# Changing a nanobody's side chains against an Oceanotoga ABC transporter protein

The target is the ABC transport system ATP-binding protein (lipoprotein-releasing system ATP-binding protein) from Oceanotoga: MMTETILKVKNLNFAYKKNIILKNINVHFQENQLYSIYGPSGSGKSTLLYLLGGLIKDKNKNIIKKDNLKVGFLFQTHNLIKELSIYENIKISQLIKNEDDDEKIYELLKEMGIYHIKNNYPDQISGGEAQRVSFIRTLIADTKIILCDEPTASLDTKNKEIIYNIISQYKKNKLIIIATHDENVKKYSDKTFNLIDGNLEEGG

The starting binder is a nanobody (VHH): QVQLQESGGGLVQAGGSLRLSCAASGNTSIIDAMGWYRQAPGKEREFVAGIKDDETKYADSVKGRFTISRDNAKNTVYLQMNSLKPEDTAVYYCAAVEGYTLLAYWGQGTQVTVSS

Predicted structure:
Amino acid sequence: MMTETILKVKNLNFAYKKNIILKNINVHFQENQLYSIYGPSGSGKSTLLYLLGGLIKDKNKNIIKKDNLKVGFLFQTHNLIKELSIYENIKISQLIKNEDDDEKIYELLKEMGIYHIKNNYPDQISGGEAQRVSFIRTLIADTKIILCDEPTASLDTKNKEIIYNIISQYKKNKLIIIATHDENVKKYSDKTFNLIDGNLEEGG
Amino acid sequence: QVQLQESGGGLVQAGGSLRLSCAASGNTSIIDAMGWYRQAPGKEREFVAGIKDDETKYADSVKGRFTISRDNAKNTVYLQMNSLKPEDTAVYYCAAVEGYTLLAYWGQGTQVTVSS
């Protein structure tokens, strides 16, 4: 089975009025891969990610996504609903697939080492636990493409490595892209790109 | 960014019917799926019905009695509840999930009480 390109970007330029953000981006992203886009704050990482995922409209159609594959985002802020338990926060994501399967939720919580918090509320868990819950939501939604925007920025070093290791274990049959300024992402990535002053280059 | 408002709850005799409505407002174009959940006293919220495009899903306990539908022109989802039983007594919550961000929204809930 050959690797398959899922996202193709050809000659992508992007600006907010006079403020040029991305400059002639050309890149192919394949399934079964964890990519990282590494760069300093303000380099355009989030803008590129949001264009790839469709949160920002690609006016000139420079981005070609295979079929209408579903995209899931993992953000720096976990965005859990404070009034709902961890279980309830995960359960609502099953609407995306029109599912009602508690055992799948329990299995994922166990795989992430956080089953013990299922009845807790977001203010009763650590930031690292909250990010694992947010990642479970993307797995429940079963999105083919997972785009992570600074998923570890608010975490200590130990929890950053836990999250990277977990995310890397779920790349089979998926495309995962992590945008971050944390160079430690490189050791978990199949391929790294550098984004500097709106220019995307292969890194190493 | 999205607000959900339930209505239509109330007190009804066993065997009766109620129709719940959930009106969505705000940036509704990003909503991918909507559904109904309920919470009886002392219990966790449980799934009742879901709708995504033209596909519907029901909890086993309500199949054949409840029908979910959607009016896209009004950004409103309905739950028609027939043959109501005392065990259907709960607060009913409308829920919505965005297709890309997976952010979720809940309404404030509407009380349904089924007397015997």
């Amino acid at each position: 089975m050959m690797t398959e390109t899922i996202l193709k970007v050809k000659n992508l330029n992007f600006a907010y009025k006079k403020n040029i953000i991305l400059k002639n981006i050309n890149v192919h992203f394949q399934e079964n891969q964890l990519y990282s886009i590494y760069g300093p704050s303000g380099s355009g990482k989030s803008t590129l990610l949001y264009l790839l995922g469709g949160l920002i409209k690609d006016k000139n159609k420079n981005i070609i996504k295979k079929d209408n594959l579903k995209v899931g985002f993992l953000f720096q802020t976990h965005n859990l609903i404070k009034e709902l338990s961890i279980y309830e926060n995960i359960k609502i994501s099953q609407l995306i697939k029109n599912e009602d399967d508690d055992e799948k939720i329990y299995e994922l919580l166990k795989e992430m080492g956080i089953y013990h918090i299922k009845n807790n509320y977001p203010d009763q868990i650590s930031g690292g636990e909250a990010q694992r819950v947010s990642f479970i939501r993307t797995l429940i939604a079963d999105t083919k493409i997972i785009l992570c925007d600074e998923p570890t920025a608010s975490l200590d070093t130990k929890n950053k490595e836990i999250i990277y290791n977990i995310i890397s274990q779920y790349k089979k049959n998926k495309l995962i892209i992590i945008a971050t300024h944390d160079e430690n992402v490189k050791k978990y990535s199949d391929k790294t790109f550098n984004l500097i002053d709106g220019n995307l280059e292969e890194g190493g | 960014q999205v607000q959900l408002q339930e209505s239509g709850g109330g007190l009804v005799q066993a065997g009766g019917s109620l129709r719940l409505s959930c009106a969505a407002s705000g940036n509704t174009s990003i909503i991918d799926a909507m559904g109904w959940y309920r919470q009886a006293p002392g219990k966790e919220r449980e799934f009742v019905a879901g709708i995504k495009d033209d596909e519907t899903k029901y909890a086993d306990s309500v199949k054949g009695r409840f029908t979910i539908s959607r009016d896209n022109a009004k950004n409103t989802v309905y739950l028609q509840m027939n043959s109501l039983k005392p065990e259907d007594t709960a607060v009913y919550y409308c829920a919505a999930v965005e297709g890309y961000t997976l952010l979720a929204y809940w309404g404030q809930g509407t009380q349904v009480t089924v007397s015997s």

Residues are numbered sequentially along each chain, not by an antibody scheme. The site centres on a hydrophobic helical patch formed by target Ile92, Leu95 and Ile96. Around it lie a strand carrying Phe73 and Phe75, a loop with Asn79, Ile81 and Leu84, and a polar loop from Asn98 to Asp100. The nanobody meets this surface with its three binding loops (CDR1, CDR2 and CDR3) and part of its framework.

All structures and outcomes here come from computer prediction, with nothing measured at the bench. Each candidate is made from the running best, initially the starting design, and compared with it.

1. G35I + L103N changes CDR1 Gly35, which grazes target Leu95, and CDR3 Leu103, which rests against target Asn79. The candidate comes out far behind in the prediction, and no reliable binding pose emerges. Isoleucine may crowd a space that suited glycine, or asparagine may give up useful nonpolar contact, but the pair cannot separate these explanations.

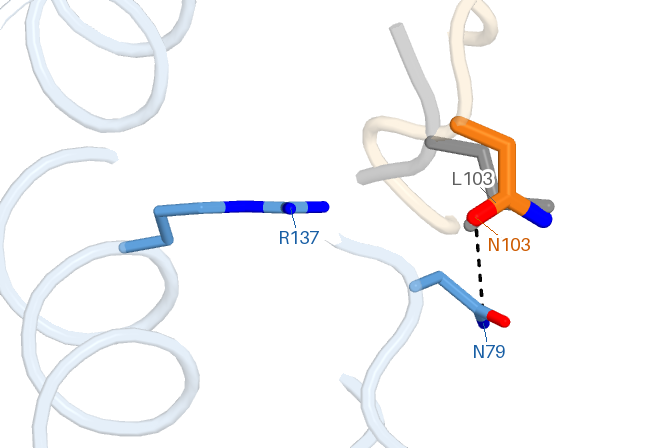
L103N is shown with target Asn79 and Arg137, with the old side chain in gray, the new one in orange and target residues in blue. Only one of the repeated predictions is pictured each time, with dashes for its possible hydrogen bonds; the text counts only contacts that most of the models share.

2. A104W puts tryptophan in place of a CDR3 alanine that touches target Ile92. The modelled interface deteriorates sharply. The nanobody can no longer be placed with confidence, probably because the indole ring needs far more room against the helix than a methyl group does.

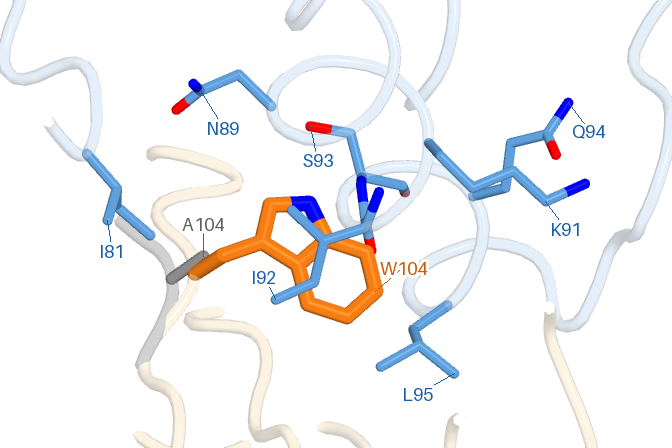
A104W is laid onto the earlier design's pose, near target Ile81 and residues including Lys91, Ile92 and Leu95.

3. G50Y + A95V enlarges CDR2 Gly50, in faint contact with target Leu95 and Asn98, and CDR3 Ala95, which sits against target Ile92. The prediction puts this candidate far behind, without a dependable pose. Crowding is a plausible cause, though either change could be responsible.

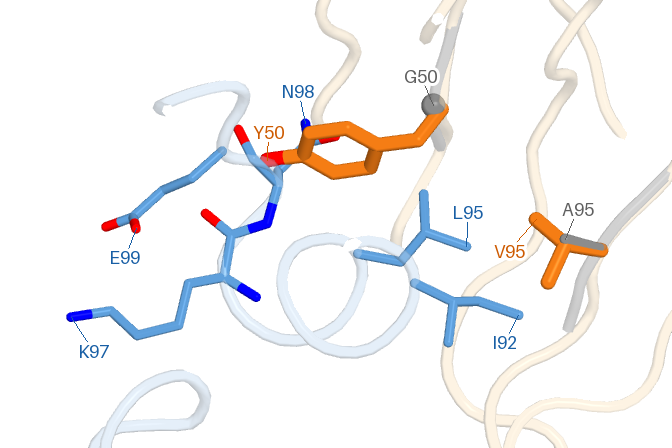
G50Y + A95V is laid onto the earlier design's pose, with target Ile92, Leu95, Lys97, Asn98 and Glu99.

4. Y100D + L103I alters two CDR3 residues: Tyr100, whose backbone hydrogen-bonds to that of target Phe73, and Leu103, which touches target Asn79. The modelled interface improves greatly, and both changes enter the running best. Binder Asp100 keeps the backbone bond, which needs no particular side chain, and Ile103 still meets Asn79. Elsewhere, framework Arg45 gains a salt bridge to target Glu88. The nanobody may settle a little differently, but the local contacts do not explain so large a gain, and neither change can take the credit alone.

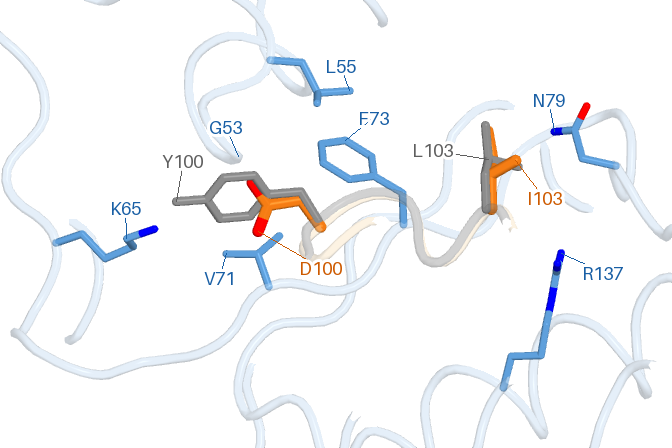
Y100D + L103I is shown among target residues including Leu55, Phe73, Asn79 and Arg137.

5. G35A adds one methyl group to the CDR1 glycine that lightly brushes target Leu95. This candidate comes out far behind in the prediction, and its placement on the target is uncertain. Since the change is made alone, position 35 seems to need glycine, perhaps for lack of space or for its backbone freedom. G35I might therefore have been enough to sink candidate 1.

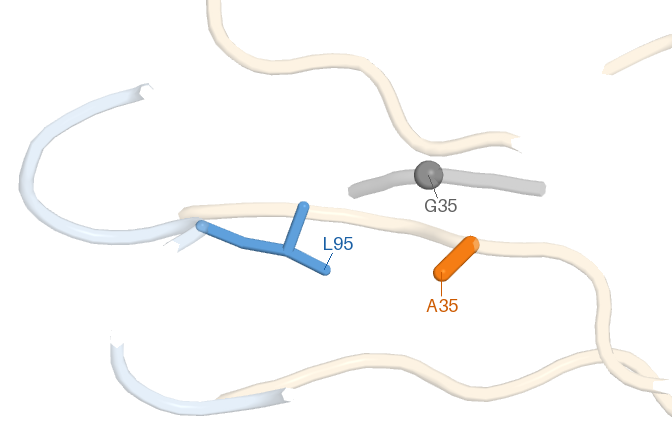
G35A is shown beside target Leu95.

6. D100I replaces the binder's CDR3 aspartate, which holds target Phe73 through a backbone hydrogen bond. The candidate comes out ahead in the prediction and becomes the running best. Ile100 preserves that bond and adds packing against target Leu55 and Phe73, while binder Leu102 gains contact with target Gly72. A branched hydrophobic side chain likely fits this nonpolar spot better than charged aspartate. Shape probably matters too, since the original tyrosine makes no such packing.

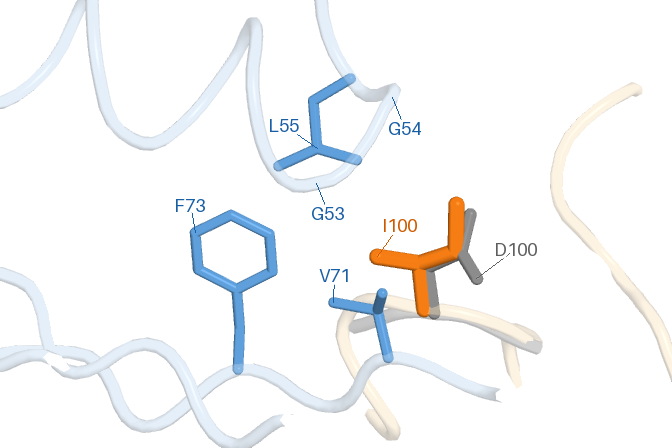
D100I is shown with target Gly53, Gly54, Leu55, Val71 and Phe73.

7. K57S + V97H changes CDR2 Lys57, which lies along target Asn98 and Glu99, and CDR3 Val97, which nestles among target Ile92, Leu95 and Ile96. The modelled interface deteriorates severely, leaving no trustworthy pose. A larger, polar histidine in the middle of the hydrophobic patch is the chemical suspect, but a cost from the serine cannot be excluded.

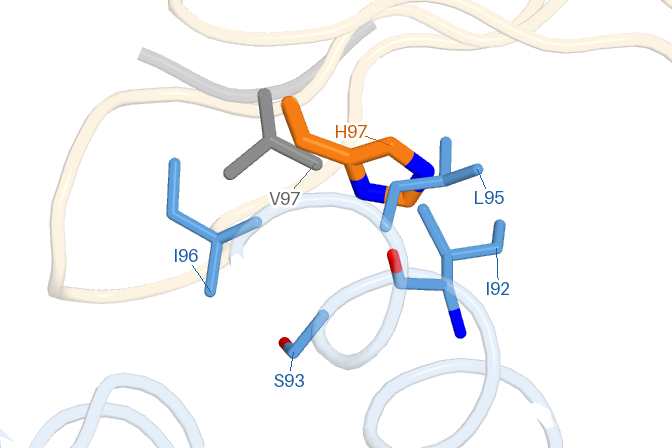
V97H is laid onto the earlier design's pose, with target Ile92, Ser93, Leu95 and Ile96.

8. G50H gives a ring to the CDR2 glycine that just reaches target Leu95 and Asn98. In the prediction it falls far behind, with no well-defined complex. Together with the tyrosine in candidate 3, this suggests that position 50 has little room for bulk.

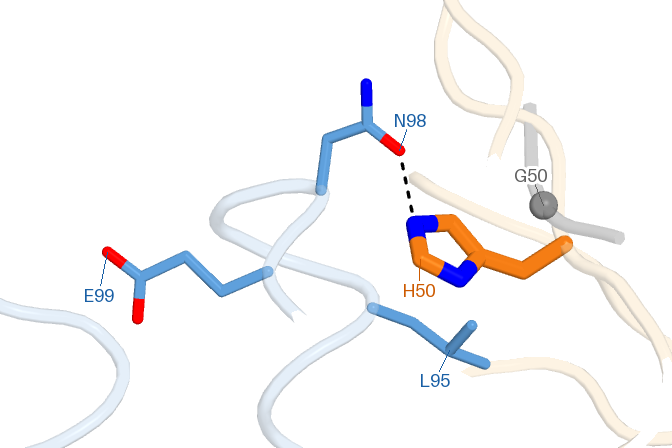
G50H is shown with target Leu95, Asn98 and Glu99.

9. D32F replaces CDR1 Asp32, which touches target Ile96 in the running best and also forms a salt bridge with target Lys70 in the starting design. The modelled interface deteriorates greatly, and the pose is too uncertain to read new contacts. Phenylalanine may be too large here, or poorly suited to an edge of the patch so near a lysine.

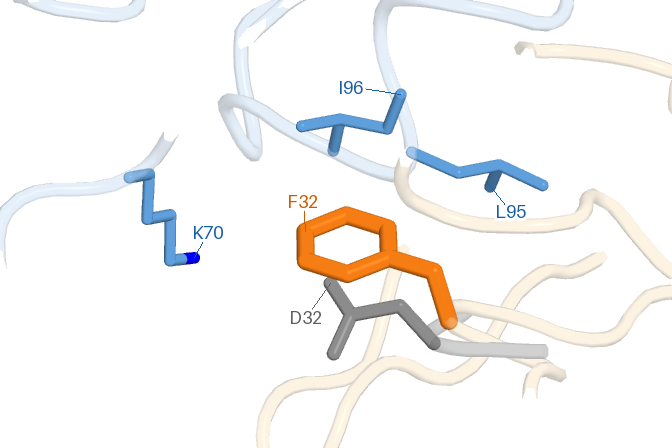
D32F is shown with target Lys70, Leu95 and Ile96.

10. D32M + M34Y changes the same aspartate beside target Ile96, along with CDR1 Met34, which skims target Leu95. The candidate comes out far behind in the prediction. Met32 still touches Ile96, but Tyr34 makes no consistent target contact. Binder Arg45 loses its salt bridge to target Glu88, and binder Leu102 loses target Gly72. These distant losses suggest a shift in how the nanobody sits, which either change could cause.

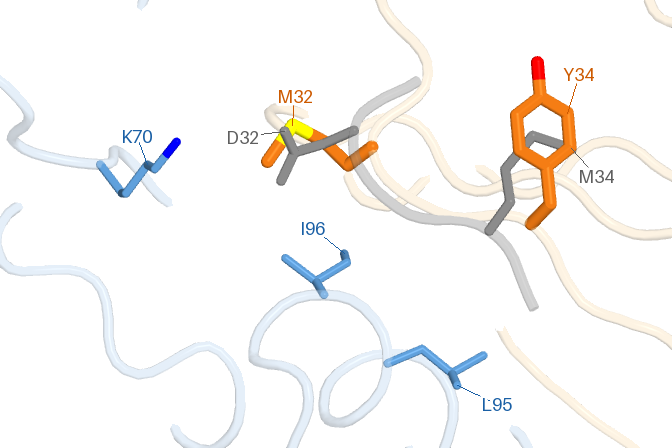
D32M + M34Y is shown with target Lys70, Leu95 and Ile96.

11. G35V places a branched side chain on the binder glycine that lies at the fringe of contact with target Leu95. The prediction leaves it far behind, without a credible pose. Alanine, valine and isoleucine have now all fared poorly here, the first two on their own, which supports the inference that even a small side chain is too much.

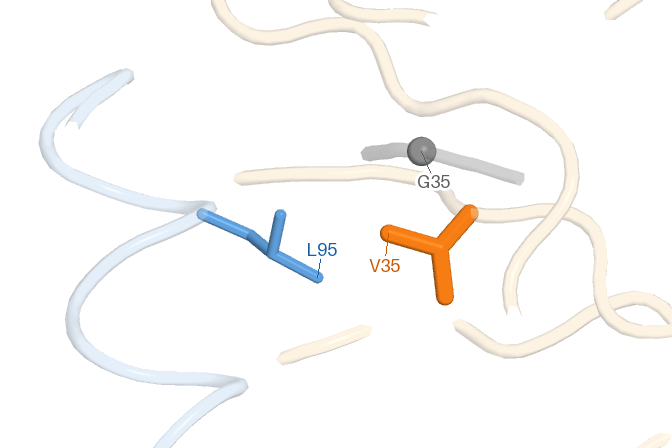
G35V is shown beside target Leu95.

12. K52N changes CDR2 Lys52, which leans on target Ile96 while holding its positive charge near target Lys70. The modelled interface improves, and the change joins the running best. Asn52 forms a hydrogen bond to the backbone of Ile96. The benefit likely comes from removing repulsion between two lysines, from the neutral amide's new bond, or from both.

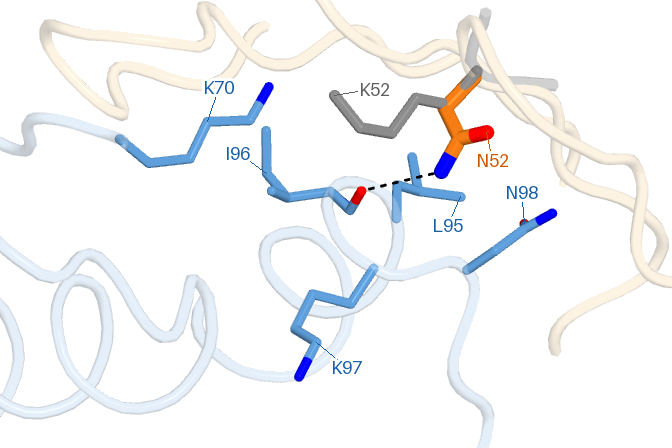
K52N is shown with target Lys70 and the stretch from Leu95 to Asn98.

13. K57N shortens the CDR2 lysine that now lies against target Asn98, Glu99 and Asp100. The candidate comes out about level in the prediction, so the running best keeps Lys57. Asn57 makes a hydrogen bond to the backbone of target Asn98, which may roughly repay the loss of lysine's broader contact with this acidic loop.

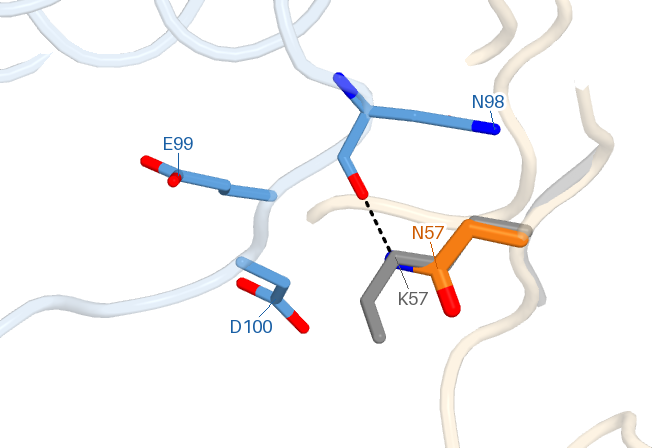
K57N is shown with target Asn98, Glu99 and Asp100.

14. T56Q lengthens CDR2 Thr56, which has only glancing contact with target Asn98. The modelled interface is essentially unchanged, and the change is not kept. Gln56 touches Asn98 just as lightly, suggesting that this side chain contributes little.

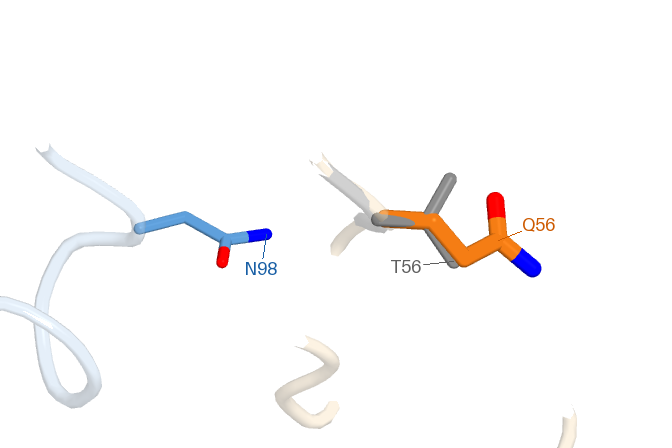
T56Q is shown beside target Asn98.

15. K57R + I103K changes binder Lys57, against target Asn98, Glu99 and Asp100, and binder Ile103, against target Asn79. The pair comes out far behind in the prediction. Arg57 retains Asn98 and Glu99 but loses target Asp100, while Lys103 still touches Asn79. Binder Leu102 even gains a backbone hydrogen bond to target Arg137, so the contacts do not readily explain the drop. Repulsion between Lys103 and Arg137 is possible, but neither change is tested alone.

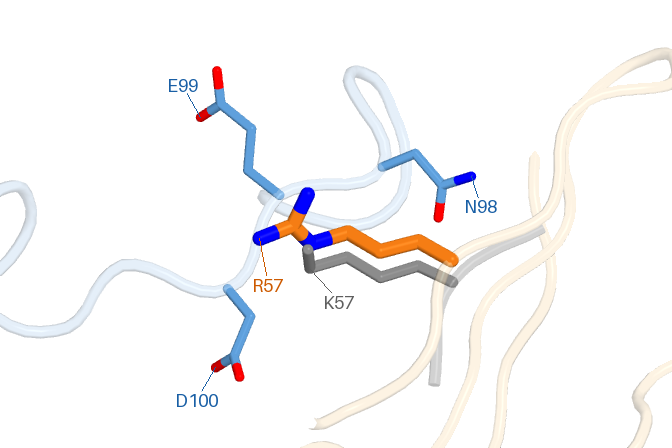
K57R is shown with target Asn98, Glu99 and Asp100.

The best design overall carries K52N + Y100I + L103I relative to the start: QVQLQESGGGLVQAGGSLRLSCAASGNTSIIDAMGWYRQAPGKEREFVAGINDDETKYADSVKGRFTISRDNAKNTVYLQMNSLKPEDTAVYYCAAVEGITLIAYWGQGTQVTVSS

It comes out far ahead of the starting design in the prediction, and its interface is modelled with confidence.

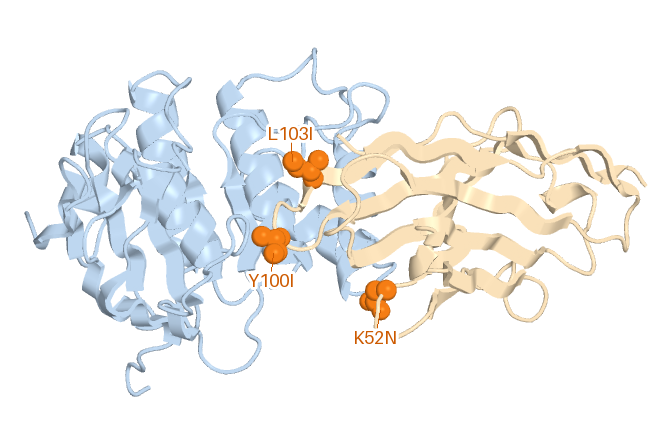
The whole final complex is shown with the target in pale blue, the binder in pale orange and the side chains of K52N + Y100I + L103I as orange spheres.

For this target, the predictions favor a close-fitting, largely nonpolar face over target Ile92, Leu95 and Ile96, supplied by binder Ala33, Tyr37, Ala95 and Val97. Framework Trp106 extends it to target Ile81 and Leu84, and binder Arg45 pairs with target Glu88. In CDR3, they favor isoleucine at 100, which adds hydrophobic packing to a backbone bond with target Phe73. Binder Thr101 covers target Leu55 and Phe75, and Leu102 reaches target Gly72, Thr138 and Ala141. An aliphatic residue appears to suit binder position 103, although every change there comes paired with another.

In CDR2, the predictions favor neutral asparagine over a positive charge at 52, near target Lys70. They accept lysine or asparagine at 57, and threonine or glutamine at 56. Above all, they disfavor added bulk where the binder approaches the helix: Gly35 is best left alone, and large rings are best avoided at 32, 50 and 104. On the weaker evidence of paired changes, they also favor keeping binder Met34, Ala95 and Val97.